# Designing a minibinder for a Bacillaceae cytoplasmic protein

A phenylalanine sits in a loop just beyond a helix rich in valine and leucine. It marks one edge of the site examined here, on a cytoplasmic protein from Bacillaceae, where that helix lies beside strands and glycine-rich loops. The binder is a 67-residue miniprotein.

Target sequence: MDFEKKGDLLINGFGSSNGGHFEKVLINGKGTVNGDLQCRQFEINGAGTVNGRVESHSLEIKGHGKIAGDAVSEKMTIEGSGSVSGNVTPQSLRVSGTLSIGGNVNADEVKLQGKISVGGDCEAENFAAEGKFSIGGLLSAEHIHIQTFGDCKAKEIGGQTITVKEQKNVVMSLLKKVLSFTLQADVIEGDEITLENTKAKIVRGKNVTIGKNCEIGLVEYKDKFYVENNAIVTKHVQI

Starting binder: DDEDDEEFEEFFEELEKEARKDPEAKSIKLYAKKDDNGNKFIFFFDDDGNQIQRRFVDPDDIKKMLR

Predicted starting complex, target first:
Amino acid sequence: MDFEKKGDLLINGFGSSNGGHFEKVLINGKGTVNGDLQCRQFEINGAGTVNGRVESHSLEIKGHGKIAGDAVSEKMTIEGSGSVSGNVTPQSLRVSGTLSIGGNVNADEVKLQGKISVGGDCEAENFAAEGKFSIGGLLSAEHIHIQTFGDCKAKEIGGQTITVKEQKNVVMSLLKKVLSFTLQADVIEGDEITLENTKAKIVRGKNVTIGKNCEIGLVEYKDKFYVENNAIVTKHVQI
Amino acid sequence: DDEDDEEFEEFFEELEKEARKDPEAKSIKLYAKKDDNGNKFIFFFDDDGNQIQRRFVDPDDIKKMLR
């Protein structure tokens, strides 16, 4: 904790900075930061590029933002379009636009209402998606709740509770007439698993419910296994 | 891109057509929007003008469905 008040970095036109330590960083025009940023508040309303690491209490992209490094924050909100080449480590991540991440995500909360692409692994305590995601490796969280409003995919999915369910309302009923989306993973493993609209090779859990529009190669369950109508499960084994 | 925009407009028109056919959905008003970053959304409003829902739409998913 420094005792010195930090100034602000405000870019309202075309500008650049070598980075540093600020109270607020606000990019309203076109800005480039050629170095690391540390601040309490970072907000991009125009077009911003940071060629370095960003560490802030809050990080918000309403316009177009690129970070060629890691991003660390308590609160990260993407409403426009964001790209982070490295790792993303927020306490809270909310994406209602588009976010591309080259590395890994480590968060407490992830709420997705747009599109996220993660090159590596995504770890959280709570992962809630009403949009599209592509995760190159493992999606891991204590609680995973997915509504497939875009094709979703991860190599593996692990958690304590995993729910992939279609919300029943008039908007979803209408959307289904013109769009069909699925979750795809090689392995889905957890304690309590409830799936709809999911394709997986292996589902492993204590209590497993396989619902409509699922196509599962093998289900391994410890306690309970239930299969609803219109589900395809090739093989199941109690373990 | 222009092809993505045309496909999004085509998808939106098909969705509006389906809404008019559905007695449960005919009172819902739909609005398509593209933001300054190219993100595409469909907004759903009730007949009082309240926003019920906002959905992100990826053009790549539309291409898969329209083929």

All structures and outcomes here come from computation, and no affinity has been measured. Each round mutates the binder and compares the result with the parent sequence, the best design up to that point.

## Round 1

Q: What happens with E18A in the binder's first helix and D61N in its second?

A: Predicted affinity falls steeply. In the parent sequence, E18 rests against target K177, while D61 forms a salt bridge with target K132, touches F181 and lies near the like-charged D151. Both mutations remove a negative charge beside a target lysine, which may matter. The model cannot place this variant reliably, however, so neither can be singled out. Both are discarded.

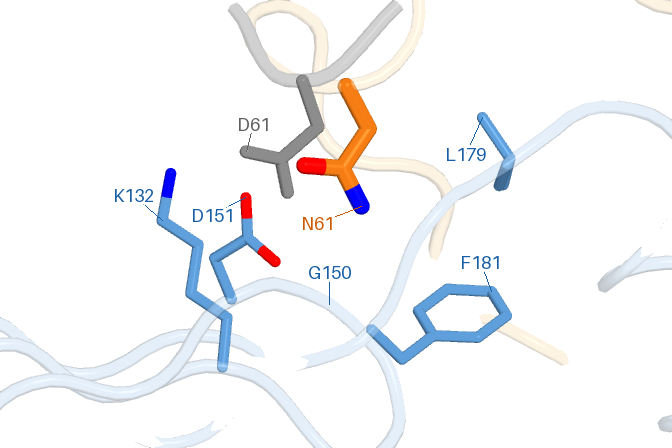
D61N near target K132, D151 and F181, with the old side chain gray, the new one orange and target residues blue. Here and below, any dashes link polar atoms that lie close in one sampled model; the text goes by what most predictions agree on, which may be fewer bonds.

## Round 2

Q: How does R55F, on the third strand, affect the design?

A: The variant is predicted to bind better. R55 pairs with target E130 and lies against F149. Phenylalanine gives up the salt bridge but keeps F149 and reaches target L175, L179 and F181. Filling this nonpolar cluster is probably worth more than the charge pair. R55F enters the parent sequence.

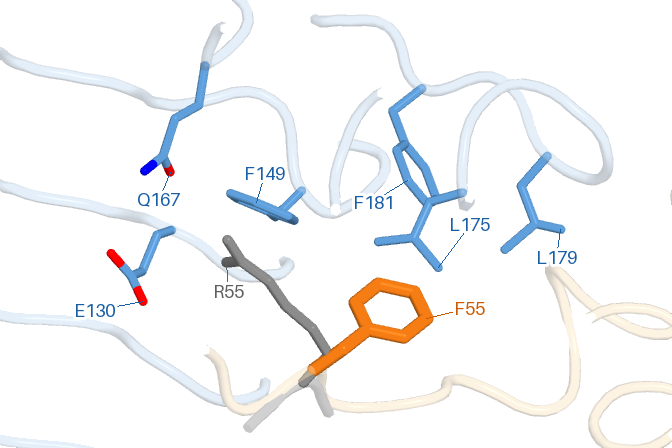
R55F with target E130, F149, L175, L179 and F181.

## Round 3

Q: What follows from F44S on the second strand?

A: Binding is predicted to be much weaker. F44 covers V171 and L175 on the target helix, whereas serine reaches only V171. Binder I52 and M65 also lose nonpolar contacts. New hydrogen bonds from binder Q53 to target Q167 and N169 apparently cannot make up for the missing ring. F44 stays.

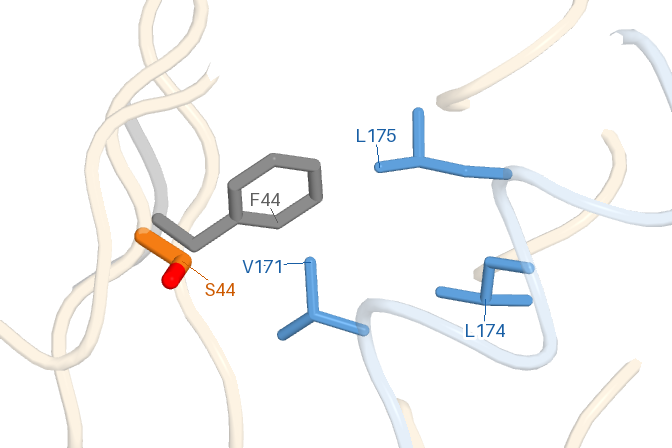
F44S beside target V171, L174 and L175.

## Round 4

Q: And F44H at the same position?

A: Predicted affinity decreases, though less than with serine. Histidine also holds target V171 and loses L175, while binder I28 and L30 gain contact with V171. Its smaller, more polar ring seems an incomplete substitute on this greasy surface. The parent sequence is unchanged.

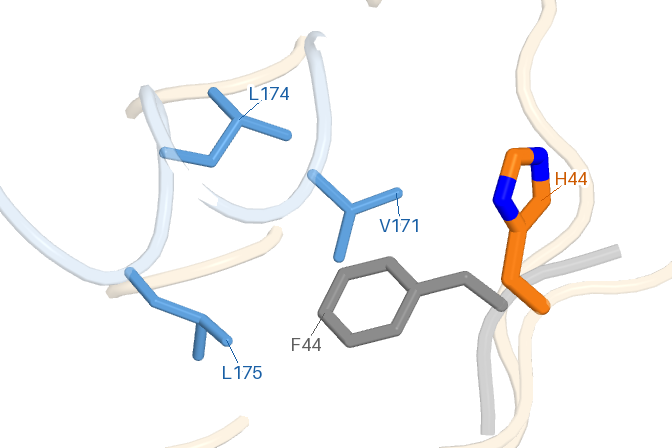
F44H beside target V171, L174 and L175.

## Round 5

Q: What do E14K in the first helix and M65A in the second do together?

A: The pair is more likely to bind, by the model. E14 only grazes target V178, but lysine settles against it, presumably through its hydrocarbon stem. M65 touches target V178 and L179, and alanine retains L179. Binder D61 loses its salt bridge to target K132. Both mutations carry forward, with their separate contributions unknown.

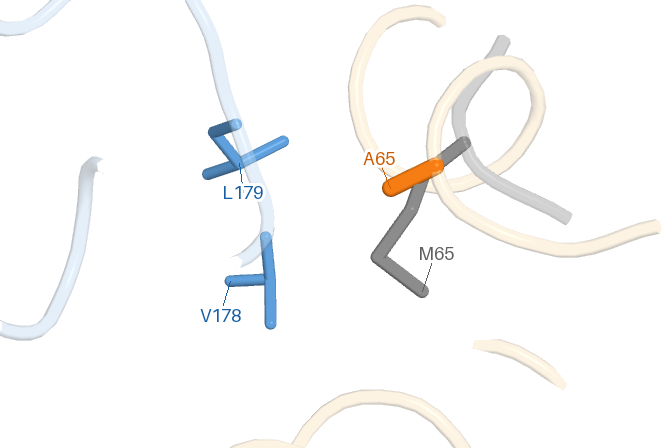
M65A next to target V178 and L179.

## Round 6

Q: How does the combination of E18V, N37E and F55L fare?

A: Predicted affinity is essentially unchanged. V18 makes firmer contact with target L174 and K177 than glutamate does. In a binder loop, E37 trades a hydrogen bond to the target G63 backbone for one to H64. L55 keeps target F149 and L175 but no longer reaches L179 or F181. Gains and losses may cancel, and none of the three is adopted.

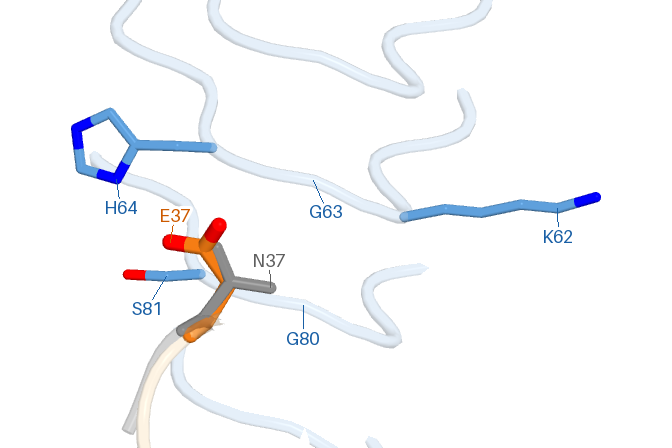
N37E among target G63, H64, G80 and S81.

## Round 7

Q: What is the effect of K64D, a charge reversal in the second helix?

A: The design is predicted to bind about as well as before. K64 forms a salt bridge with target D151, and aspartate finds no lasting partner. Meanwhile, binder D61 regains its bridge to target K132. The K64 pairing seems dispensable, or at least replaceable. The parent sequence keeps its lysine.

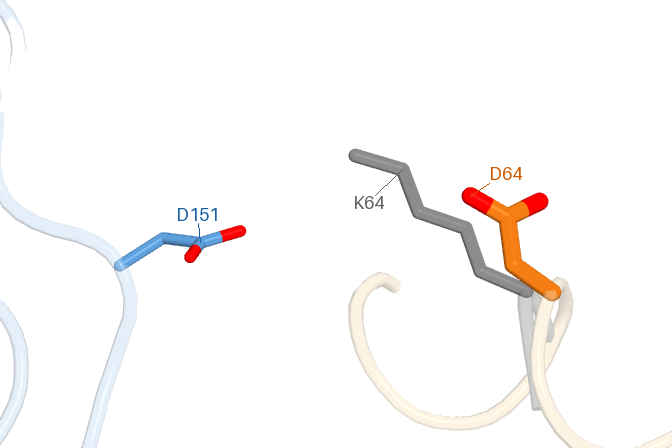
K64D and target D151.

## Round 8

Q: What about K14V and E18I, both in the first helix?

A: Predicted affinity holds steady. I18 lies against target L174 and K177, which glutamate only brushes. However, V14 hardly reaches target V178, and binder F11 loses that contact too. Packing seems to shift along the target helix without a net gain. Neither mutation is kept.

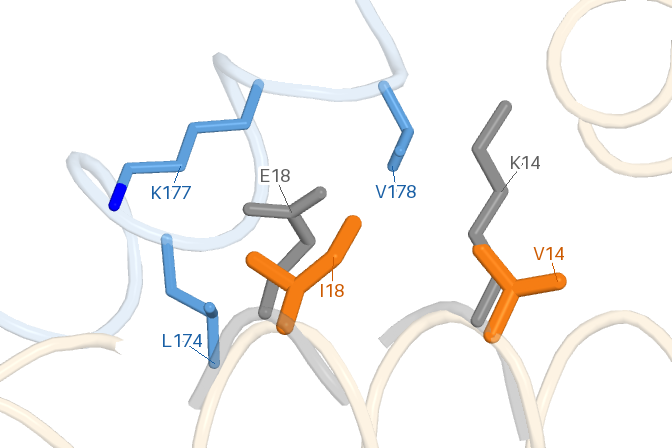
E18I and K14V facing target L174, K177 and V178.

## Round 9

Q: What comes of F44A with F55Y, on the second and third strands?

A: This variant is far less likely to bind, by the model. A44 loses target L175 and scarcely meets V171. Y55 retains target F149, L175 and F181 but loses L179. Rounds 3 and 4 make the change at 44 the likelier cause, although tyrosine's added hydroxyl could contribute. Both phenylalanines remain.

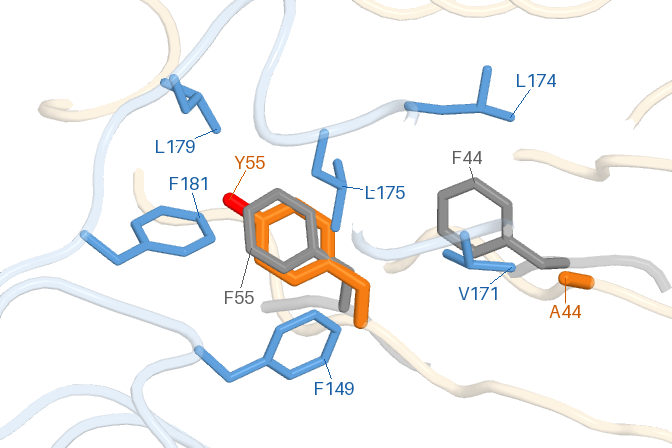
F55Y and F44A with target F149, V171, L175, L179 and F181.

## Round 10

Q: How does the first helix respond to L15N?

A: Predicted affinity drops sharply. L15 nestles against target L174 and L175, and asparagine only skims them. Farther away, binder R54 loses its backbone hydrogen bond to target Q113. A polar amide has nothing to pair with on leucine side chains, which likely explains the loss. L15 is retained.

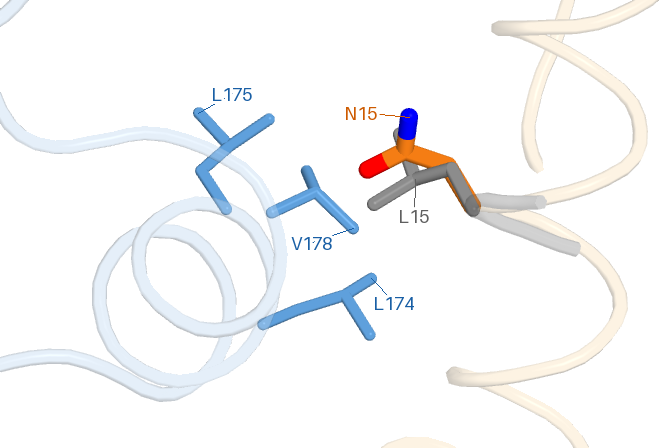
L15N opposite target L174, L175 and V178.

## Round 11

Q: What results from the loop mutations A25E and I28L, plus Q53A on the third strand?

A: The design is predicted to bind more tightly. A25 has only a glancing contact with target V170. Glutamate lies along V170 and L174, hydrogen-bonds to S173 and the L174 backbone, and forms a salt bridge with K177. L28 adds target V171 to its V170 contact, while A53 keeps V171 and releases F149. E25 suits this mixed polar and nonpolar patch, but its share of the gain is not isolated. All three join the parent sequence.

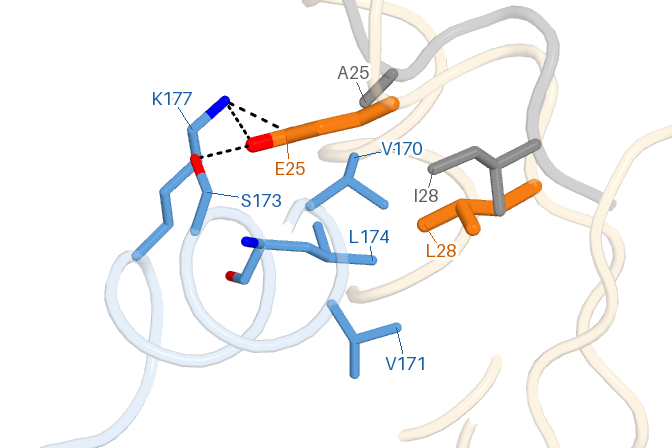
A25E and I28L with target V170, V171, S173, L174 and K177.

## Round 12

Q: How do L28Q, N37H and D61V perform together?

A: They are predicted to bind far worse. In the parent sequence, L28 covers target V170 and V171, N37 hydrogen-bonds to target H64 and S81, and D61 pairs with target K132. The mutations alter all three regions, and no trustworthy arrangement of the complex emerges to show which matters most. All are dropped.

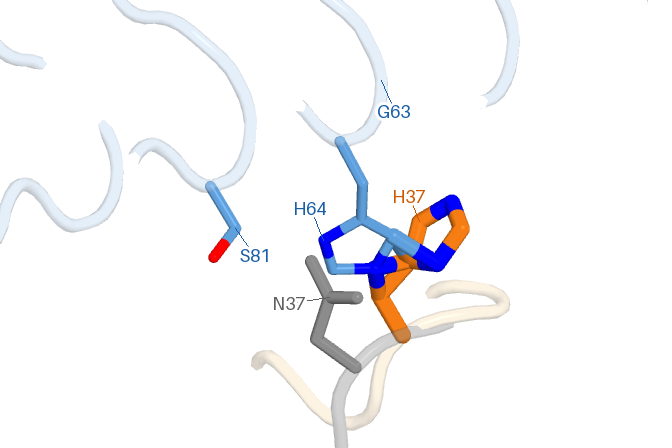
N37H near target G63, H64 and S81.

## Round 13

Q: What does pairing E18D with F55H do?

A: Predicted affinity falls. D18, like E18, makes only faint contact with the target helix. H55 still meets target F149, L175, L179 and F181, loses K132 and adds a hydrogen bond to the F149 backbone. Burying a more polar ring may be costly even when most contacts survive, though E18D could share the blame. Neither carries forward.

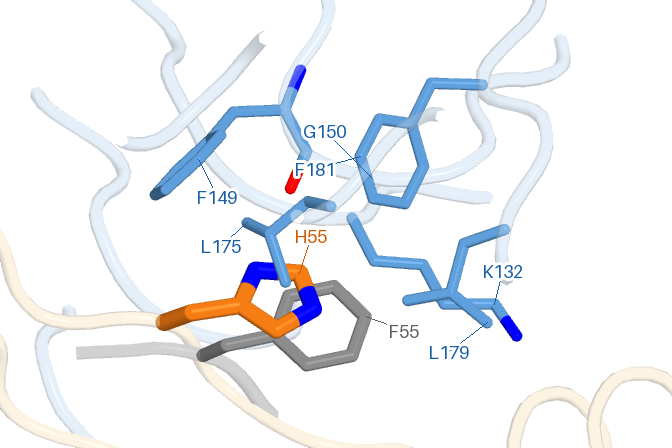
F55H among target K132, F149, L175, L179 and F181.

## Round 14

Q: What happens when the second helix takes D61H and A65I?

A: The variant is predicted to bind more weakly. H61 gains target F181 and a hydrogen bond to the S180 backbone but gives up the K132 salt bridge. I65 touches target L179 as well as V178. Elsewhere, binder D58 and K64 lose their bridges to target K115 and D151. The extra packing may not repay these losses, and the parent sequence stands.

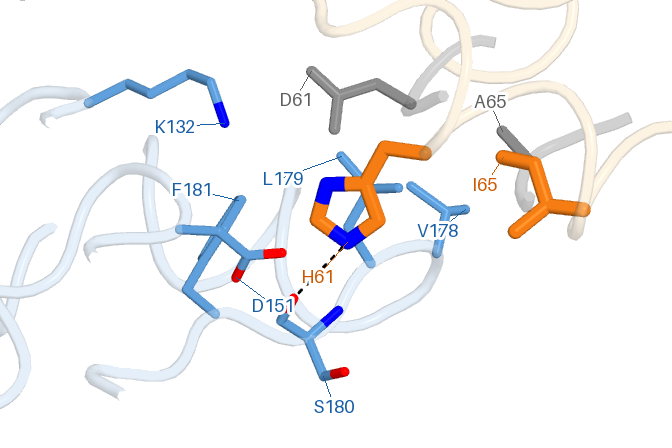
D61H and A65I with target K132, V178, L179, S180 and F181.

## Round 15

Q: How does L28F on its own compare?

A: Predicted affinity decreases. Leucine spans target V170 and V171, whereas phenylalanine contacts V170 and L174. Nearby, binder E25 loses V170 and its hydrogen bond to the L174 backbone. The larger ring probably crowds its neighbour. L28 stays.

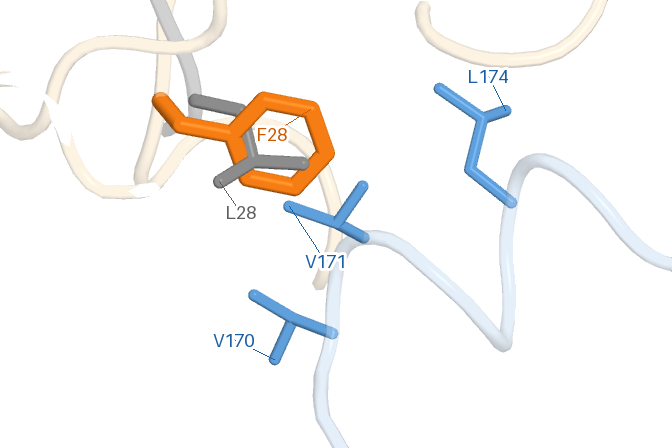
L28F beside target V170, V171 and L174.

## Round 16

Q: What is the outcome of N37T in the loop and P59M in the second helix?

A: Predicted affinity rises. N37 hydrogen-bonds to target H64 and S81, while threonine instead fits against G63, H64 and G80. Binder N39 gains contact with target G97. Neither proline nor methionine at 59 touches the target consistently. The contacts leave the gain unexplained, since replacing proline could also act through the binder's own shape. Both mutations enter the parent sequence.

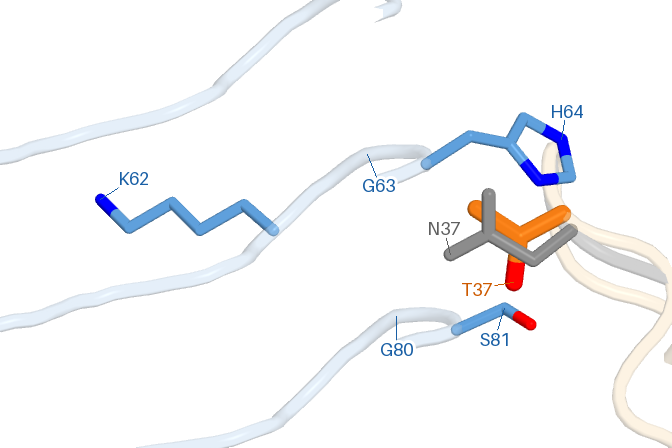
N37T with target G63, H64, G80 and S81, the old binder overlaid on the new pose.

## Round 17

Q: What do E18V, D35V on the first strand and D47K in a loop do?

A: Predicted affinity stays about level. V18 again leans on target L174 and K177, but binder K14 loses target V178. V35 gives up a faint contact with target E79, and position 47 has no stable partner before or after. The mutations are not kept.

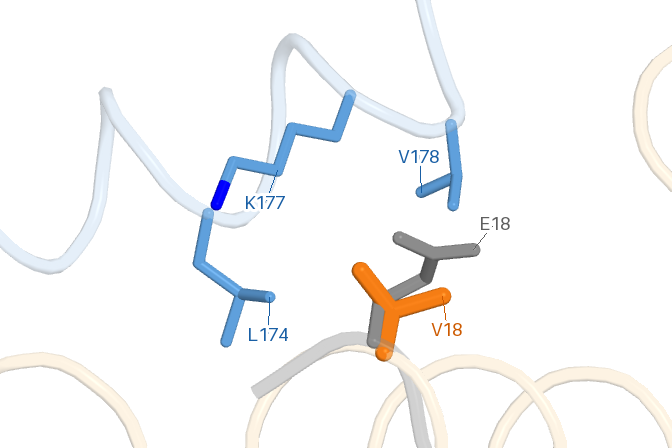
E18V facing target L174, K177 and V178.

## The best design

The design from round 16 is best overall and is predicted to bind far better than the start, with a confidently modelled interface. It carries E14K, A25E, I28L, N37T, Q53A, R55F, P59M and M65A.

Final binder: DDEDDEEFEEFFEKLEKEARKDPEEKSLKLYAKKDDTGNKFIFFFDDDGNQIARFFVDMDDIKKALR

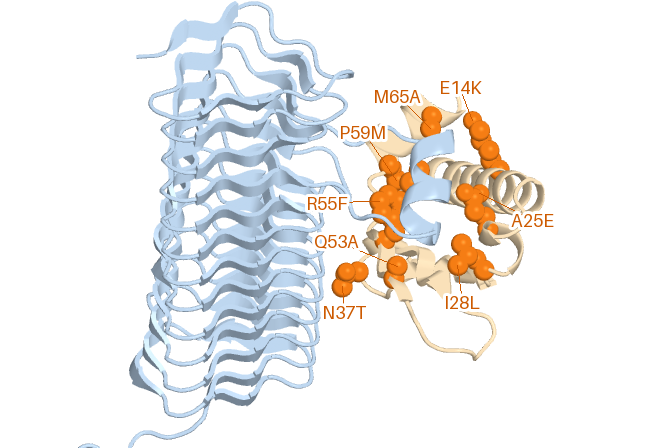
The whole final complex, with the target pale blue, the binder pale orange and side chains that differ from the start as orange spheres.

## What this target wants

The predictions favor nonpolar coverage of the target helix and the adjoining cluster. Binder F44 covers target V171 and L175, L15 covers L174 and L175, and F55 fits among F149, L175, L179 and F181. These positions have the clearest support from single mutations. Position 28 suits leucine better than the bulkier phenylalanine.

Around that core, the favored design pairs binder D22 and E25 with target K177, D58 with K115 and K132, and D61 with K132. Binder T37, N39, R54 and F56 lie along the target's glycine-rich loops, where N39 and R54 hydrogen-bond to the backbone. These features appear in the model, but their individual worth is untested.

The predictions argue against small or polar side chains at 44, a polar one at 15, and arginine or possibly histidine at 55. Replacing D61 calls for caution, as every such variant is predicted to bind worse, though always alongside other mutations. Variants with valine or isoleucine at 18 show no net predicted gain, and the salt bridge from 64 appears optional.